# Fitting a minibinder to the ribonuclease P protein

How does a small protein hold on to a surface that is both charged and greasy? Our target, the ribonuclease P protein component from the Patescibacteria group, presents a site where lysines and arginines surround hydrophobic side chains and exposed backbone. A binder must displace water there while compensating the polar groups it covers. All structures and binding outcomes here are computed predictions, with no laboratory measurement behind them.

The target sequence: MLPRLYRLKKKSDFNRLLKNGINSRYFNESLSIKFIGRIESQENSRFGFLVAKKYFKKATLRNKIRRKLRELIGQKLSLIKPGNDIVLIAKPGIENKKSIEIDKSLKIILEQAMLFKTQTK

Our starting minibinder, 64 residues long: MTDLEILFLATRDNYDGSKSAFAKDHPEYFPGYDNLSDKEKKEVIDLLEGIITKFVEMVLKEEQ

Backbone model:
């Protein structure tokens, strides 16, 4: 379960993400991402998970997708850079993917967005 | 985007997807929500779903 302090909480933060967030040039078959750095970059990154009714008609399906994404992000929190506000968007077709396939797509999009901590060597 | 739309999008995961719980906690936007009929409550929920859909459509359109 994703801890609450890793969840987007304030409309001002979300409004800043909407107006100034990096356009979704990072997307794949299952996911799109939009994110922006915060001024106080030492705090944990925060997440929103959007699963639109237009593409996923049943509420139980939307809730299942949200829970899966929260679970997978929760497993990676220690590896993700702090200081970003991040929205993940489920694309049509994600409902047909196994957990391991969604996890791979999530890793790829986070890596492409450079949201994983850098391995210093 | 209105204050309600921004607030809903920014905080909806704190309600574990419960739009009814969100509406109850924001009486400034939904005065007397608990006193609404089932039909009226459904209309509020449909409004909040429309907000999410509009935002997602906007983002995915930019990817085209």
């Amino acid at each position: 379960m994703l801890p609450r302090l890793y969840r987007l909480k304030k409309k001002s933060d979300f409004n800043r993400l909407l107006k100034n967030g990096i356009n979704s040039r990072y997307f794949n078959e299952s996911l799109s991402i939009k994110f922006i750095g915060r001024i106080e970059s030492q705090e944990n990154s925060r997440f929103g998970f959007l699963v639109a009714k237009k593409y996923f008609k049943k509420a139980t399906l939307r809730n299942k997708i949200r829970r899966k994404l929260r679970e997978l992000i929760g497993q990676k929190l220690s590896l993700i850079k702090p200081g970003n506000d991040i929205v993940l968007i489920a694309k049509p077709g994600i409902e047909n993917k196994k957990s391991i396939e969604i996890d791979k797509s999530l890793k790829i999009i986070l890596e492409q967005a450079m949201l994983f901590k850098t391995q210093t060597k | 985007m209105t204050d309600l739309e921004i607030l809903f999008l920014a905080t909806r995961d704190n309600y574990d997807g419960s739009k009814s719980a969100f509406a109850k906690d924001h009486p400034e936007y939904f005065p007397g929500y608990d006193n609404l009929s089932d039909k009226e409550k459904k209309e509020v929920i449909d409004l909040l779903e429309g907000i999410i859909t509009k935002f997602v459509e906007m983002v995915l359109k930019e990817e085209q």

In the starting model, the binder's first helix lies against target Lys11, Phe14 and Phe49, while its third helix crosses target Leu50, Tyr55 and Ile89. We compare each mutant with the incumbent, the best design so far, from which it is made.

## 1. L9V

Binder Leu9, in the first helix, rests against target Phe14. Shortening it to valine leaves predicted binding about the same, so we keep leucine. Val9 touches target Phe14 and Leu50, suggesting that a smaller aliphatic group can do a similar job.

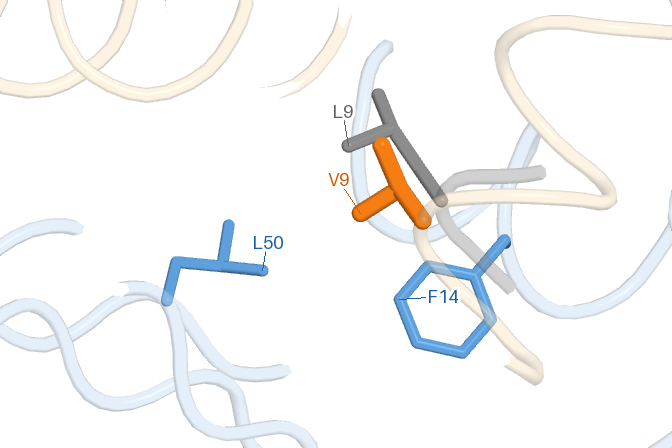
L9V beside target Phe14 and Leu50, with the old side chain gray, the new one orange and target residues blue. Throughout, dashed lines are the polar contacts of just the one model drawn; the discussion ignores those that don't recur across predictions.

## 2. K19I

Binder Lys19, in the second helix, has no consistent contact with the target. Isoleucine here makes little difference to predicted binding and is not kept. It finds no lasting partner either, although the binder shifts and its Tyr15 gains a hydrogen bond to target Arg66. Contacts lost along the third helix may offset such gains.

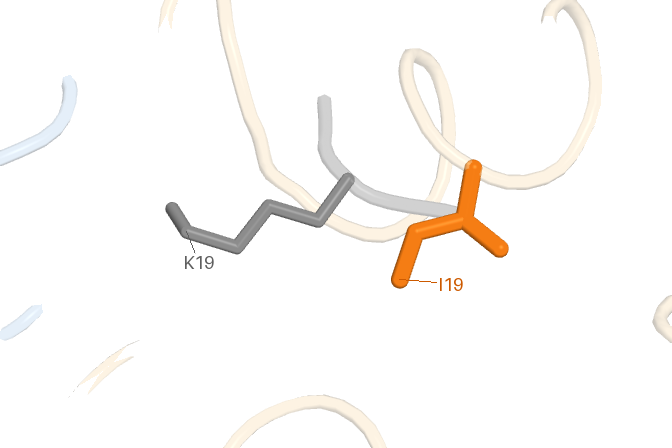
K19I, with the old binder overlaid on the new pose and no target residue near enough to draw.

## 3. E57D

Binder Glu57, in the third helix, forms a salt bridge with target Lys54. Aspartate keeps the charge on a chain one methylene shorter. This is predicted to boost binding greatly, and the mutant becomes the incumbent.

Asp57 retains the salt bridge and adds a hydrogen bond to target Tyr55, while the backbone of binder Asp16 gains one to target Arg66. The shorter chain plausibly places its carboxylate where it can serve both lysine and tyrosine, with less flexibility to surrender.

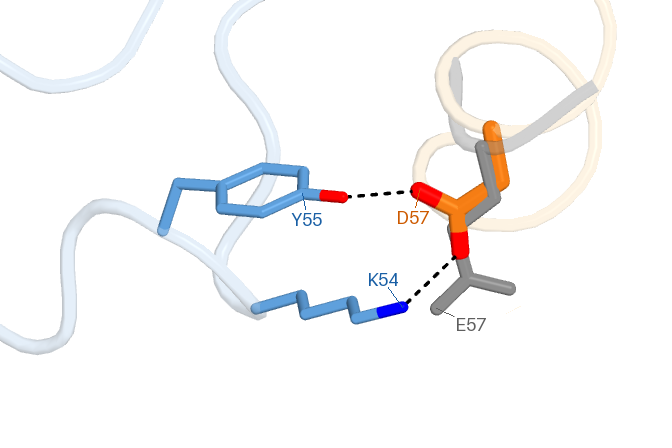
E57D with target Lys54 and Tyr55.

## 4. I6Q+T53D

Binder Ile6, in the first helix, nestles among target Lys11, Phe14 and Asn15, and binder Thr53, in the third, touches target Lys54. The pair of mutations is predicted to diminish binding and is dropped.

Asp53 gains hydrogen bonds to the backbone of target Lys53 and Lys54, but Gln6 loses target Phe14. The lost hydrophobic contact may outweigh the new bonds, though we cannot separate the two mutations.

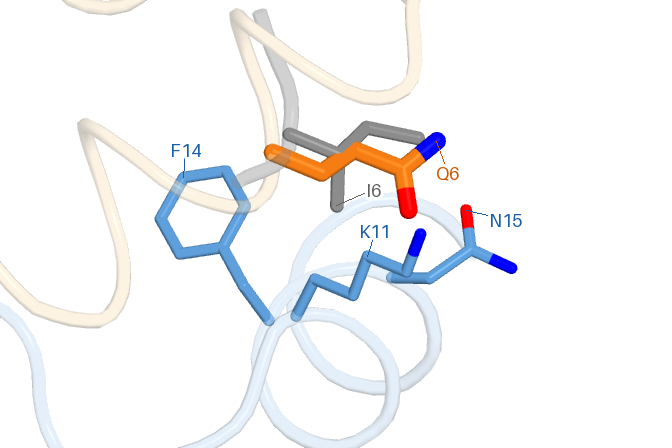
I6Q among target Lys11, Phe14 and Asn15.

## 5. L7A+E49R

Binder Leu7 only grazes target Lys11. Binder Glu49, in the third helix, hydrogen bonds to the backbone of target Lys53 and pairs with target Arg62. Together, these mutations are predicted to diminish binding sharply, and the incumbent stays.

The mutant cannot be placed reliably, so we have no new contacts to read. Putting a positive charge opposite target Arg62 is a reasonable suspect, but L7A may contribute.

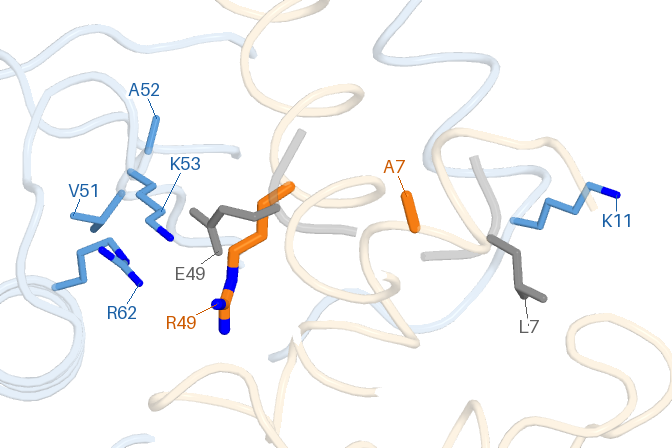
L7A+E49R overlaid on the earlier pose, with target Lys11, Val51, Ala52, Lys53 and Arg62.

## 6. I6A+R12H

Binder Ile6 touches target Lys11, Phe14 and Asn15. Further along that helix, Arg12 hydrogen bonds to the backbone of target Phe49, near the like charge of target Arg66. This combination is predicted to diminish binding, so we leave it behind.

His12 preserves the backbone bond and touches target Leu50, whereas Ala6 reaches only target Lys11. Reduced packing at position 6 could explain the result, although neither mutation is tested alone.

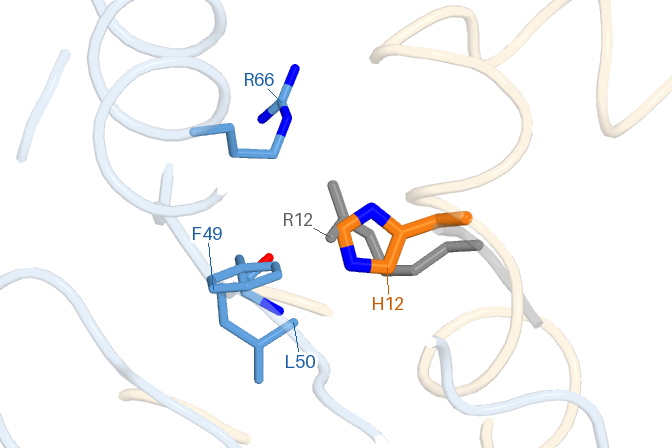
R12H with target Phe49, Leu50 and Arg66.

## 7. D3E+D13A

Both acids belong to the binder's first helix. Asp3 pairs with target Lys11, while Asp13 pairs with target Arg70 and hydrogen bonds to target Arg7 and the Phe49 backbone. The mutations are predicted to diminish binding severely and are discarded.

The binder moves, Ala13 has no stable partner, and binder Leu9 leaves target Phe14. Losing the carboxylate at position 13 probably removes an anchor, though D3E may share responsibility.

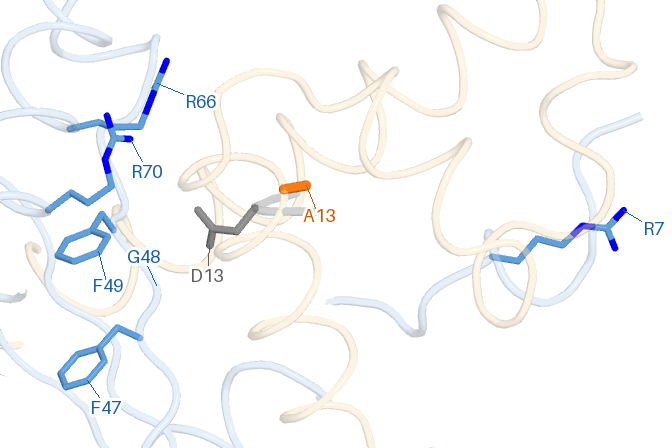
D13A with target Arg7, Phe47, Gly48, Phe49, Arg66 and Arg70.

## 8. A10S

Binder Ala10 sits against target Phe14, and serine adds a hydroxyl there. The prediction is that this probably diminishes binding, so alanine stays. Ser10 still touches the ring, and its backbone hydrogen bonds to that of target Lys9. These contacts do not explain a loss, though partly burying a hydroxyl could carry a cost.

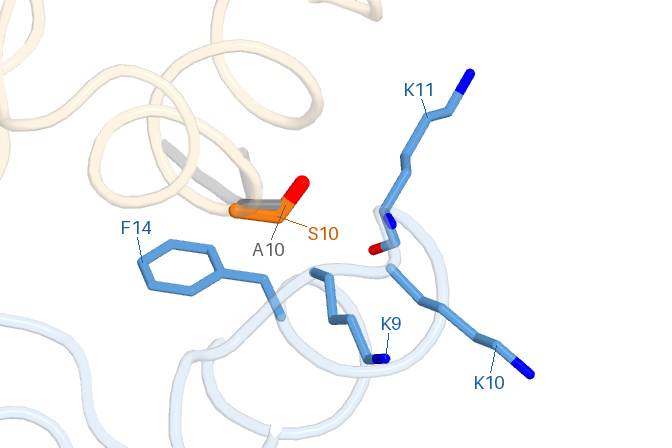
A10S with target Lys9, Lys10, Lys11 and Phe14.

## 9. L9F

In the incumbent, binder Leu9 touches both Phe14 and Leu50 of the target. An aromatic ring in its place is predicted to diminish binding greatly, and we retain leucine.

Phe9 makes no persistent target contact, and binder Asp16 loses its backbone bond to target Arg66. Since valine is tolerated in the starting design, shape seems to matter: the ring may be too bulky to settle here.

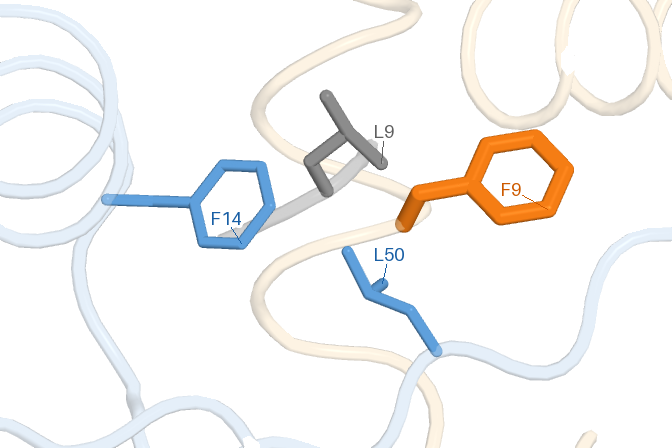
L9F with target Phe14 and Leu50.

## 10. R12Q

Binder Arg12 bonds to the backbone of target Phe49 while sitting near target Arg66. Neutral glutamine is predicted to boost binding, and R12Q joins E57D in the incumbent.

Gln12 keeps the hydrogen bond without the positive charge, which likely relieves repulsion. Elsewhere, binder Asp46 gains a salt bridge to target Lys53, although binder Lys19 now approaches target Arg66 and binder Asp16 loses its bond to that arginine.

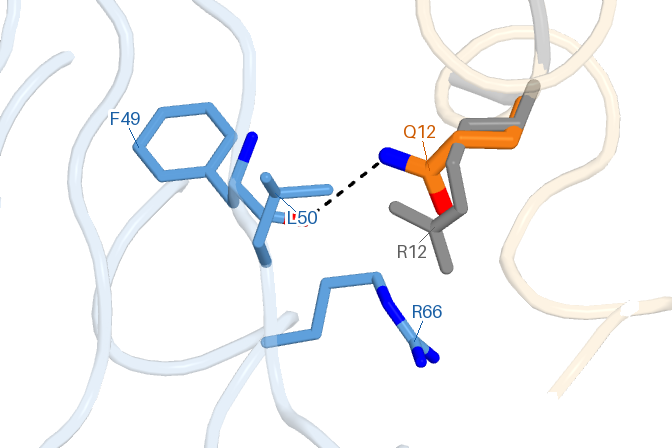
R12Q with target Phe49, Leu50 and Arg66.

## 11. K19W

Binder Lys19 now lies near the like charge of target Arg66, and tryptophan substitutes a large, neutral ring system. The mutation is predicted to diminish binding steeply, so the incumbent holds.

Trp19 finds no regular partner, and the binder shifts, separating its Asp3 and Ile6 from target Lys11. Removing the charge is apparently not enough, and the contacts do not tell us why the binder moves.

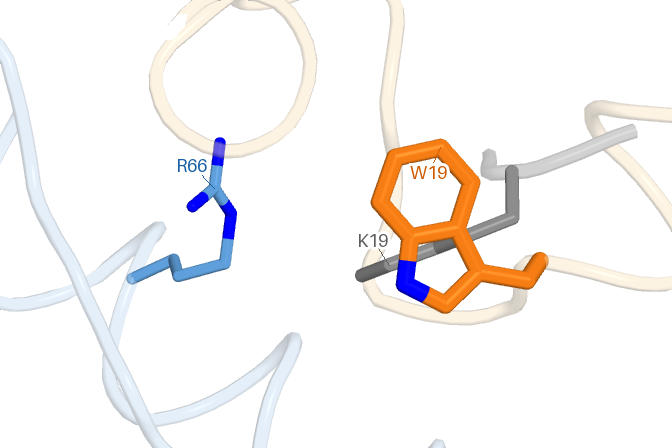
K19W with target Arg66.

## 12. V56A+E63R

In the third helix, binder Val56 fits among target Leu50, Ala52, Tyr55 and Ile89. Binder Glu63 hydrogen bonds to target Ser24 and Ser32 and pairs with target Lys91. Changing both is predicted to diminish binding drastically, and neither mutation is kept.

No trustworthy arrangement of the complex emerges. Alanine could leave a hydrophobic gap, arginine could repel target Lys91, and either or both might be responsible.

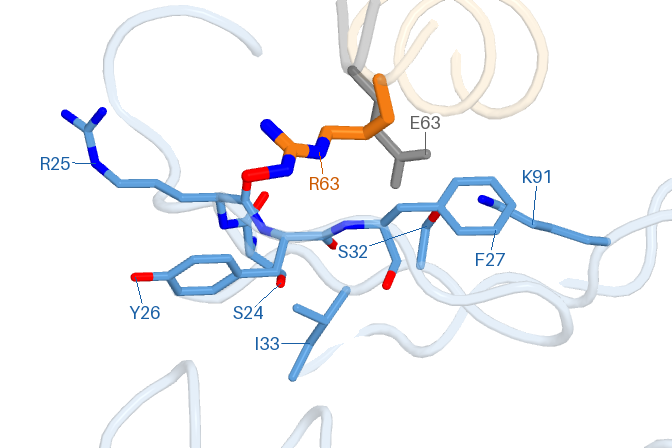
E63R with nearby target residues, including Ser24, Ser32 and Lys91.

## 13. I6L+E62D

Binder Ile6 contacts target Lys11, Phe14 and Asn15, while binder Glu62, in the third helix, bonds to target Asn23 and pairs with target Lys34. These conservative mutations are predicted to diminish binding by a wide margin, and we set them aside.

In a shifted pose, Leu6 meets target Leu5 and Asp62 pairs with target Arg25. Altered branching or shorter reach may upset the original fit, but we cannot say which.

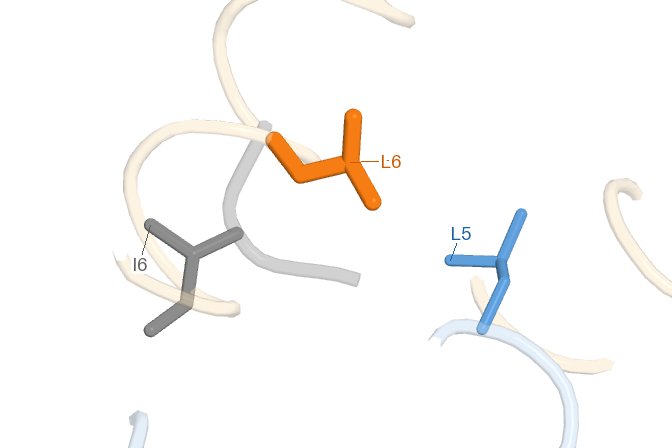
I6L with target Leu5, the old binder overlaid on the new pose.

## 14. D57G

Binder Asp57 engages target Lys54 and Tyr55, and glycine removes its side chain entirely. This is predicted to diminish binding, so aspartate remains. Gly57 holds neither partner, and binder Asn14 loses a hydrogen bond to the backbone of target Leu8. The result supports a role for the short carboxylate, though glycine may also loosen the helix.

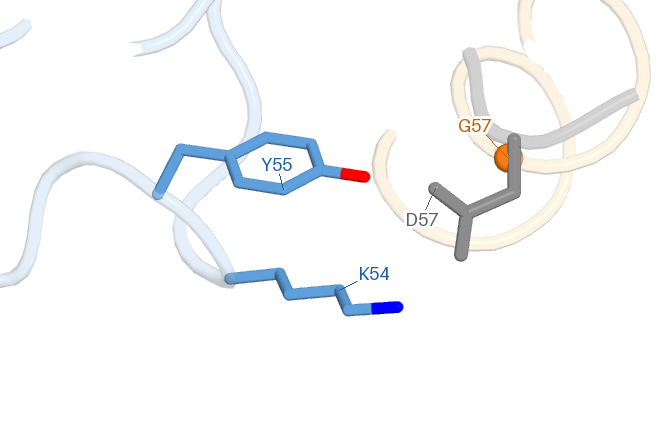
D57G with target Lys54 and Tyr55.

## 15. D3E+I6V

Here we lengthen binder Asp3, which pairs with target Lys11, and shorten binder Ile6, which touches target Lys11, Phe14 and Asn15. The exchange is predicted to diminish binding and is not adopted.

Both new residues keep those partners, but binder Phe55 and Met58 lose target Phe14 and Leu18, respectively, and binder Asn14 loses its bond to target Leu8. Small changes in the first helix may thus disturb how the third sits.

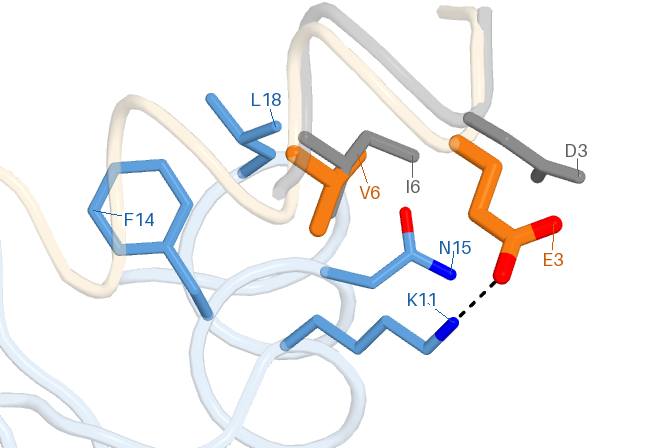
D3E+I6V with target Lys11, Phe14, Asn15 and Leu18.

## 16. S18N+K19W

Binder Ser18 lies in a loop without sustained target contact, and its neighbor Lys19 is near target Arg66. This pair of mutations is predicted to boost binding, and both enter the incumbent.

Trp19 now lies against target Arg66, possibly trading repulsion for a cation–π interaction. Binder Thr53 gains a hydrogen bond to the backbone of target Lys54, while binder Val56 loses target Leu50. Since K19W alone fares badly on the same incumbent, S18N makes the difference. Asn18 has no regular target partner, so it may act by shaping the loop that positions the ring.

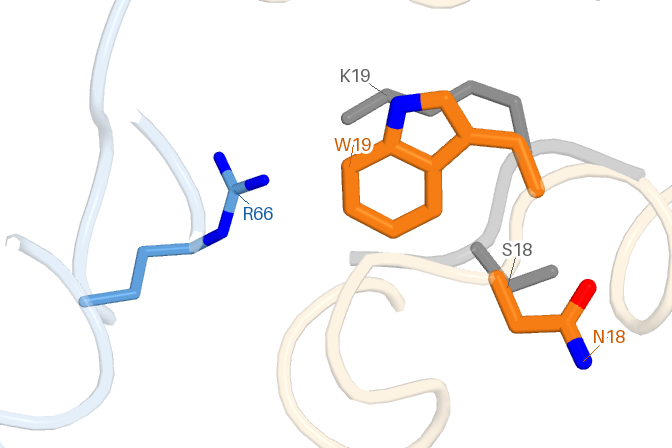
S18N+K19W with target Arg66.

## What this target wants

The best design carries R12Q+S18N+K19W+E57D, a combination predicted to boost binding greatly over the start, with a confidently modelled interface.

Its sequence: MTDLEILFLATQDNYDGNWSAFAKDHPEYFPGYDNLSDKEKKEVIDLLEGIITKFVDMVLKEEQ

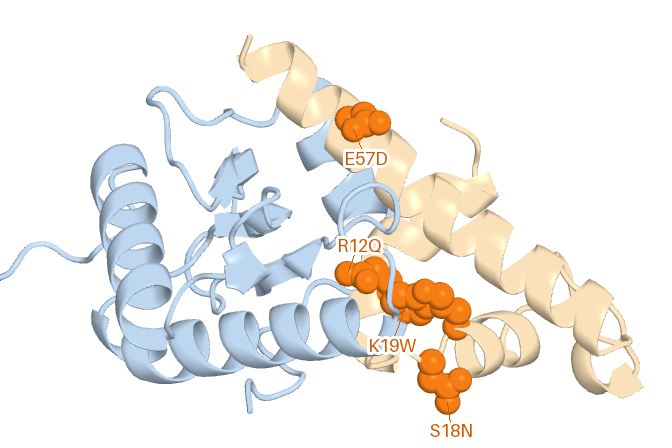
The final complex, with the target pale blue, the binder pale orange and side chains that differ from the start as orange spheres.

The predictions favor a closely fitted hydrophobic center. Binder Ile6, Leu9, Ala10 and Phe55 gather around target Phe14, while binder Val56, Val59 and Leu60 cover the patch at target Tyr55 and Ile89. Position 9 suits a modest aliphatic group, and position 10 probably prefers alanine. Every replacement of Ile6 fares worse, though always alongside another mutation.

Around that center, the models favor acids facing the target's positive charges, at binder positions 3, 13, 16, 46, 49, 57, 62 and 63. The clearest case is position 57, where aspartate outperforms both glutamate and glycine. Near target Arg66, they favor neutral binder residues: Gln12 to bond with the target backbone, and Trp19 when accompanied by Asn18.

The predictions argue against an aromatic ring at position 9 and, less directly, against removing the acid at 13, shrinking Val56 or reversing the charge at 49 or 63. They favor a binder whose side chains match this surface in length and shape as well as in charge.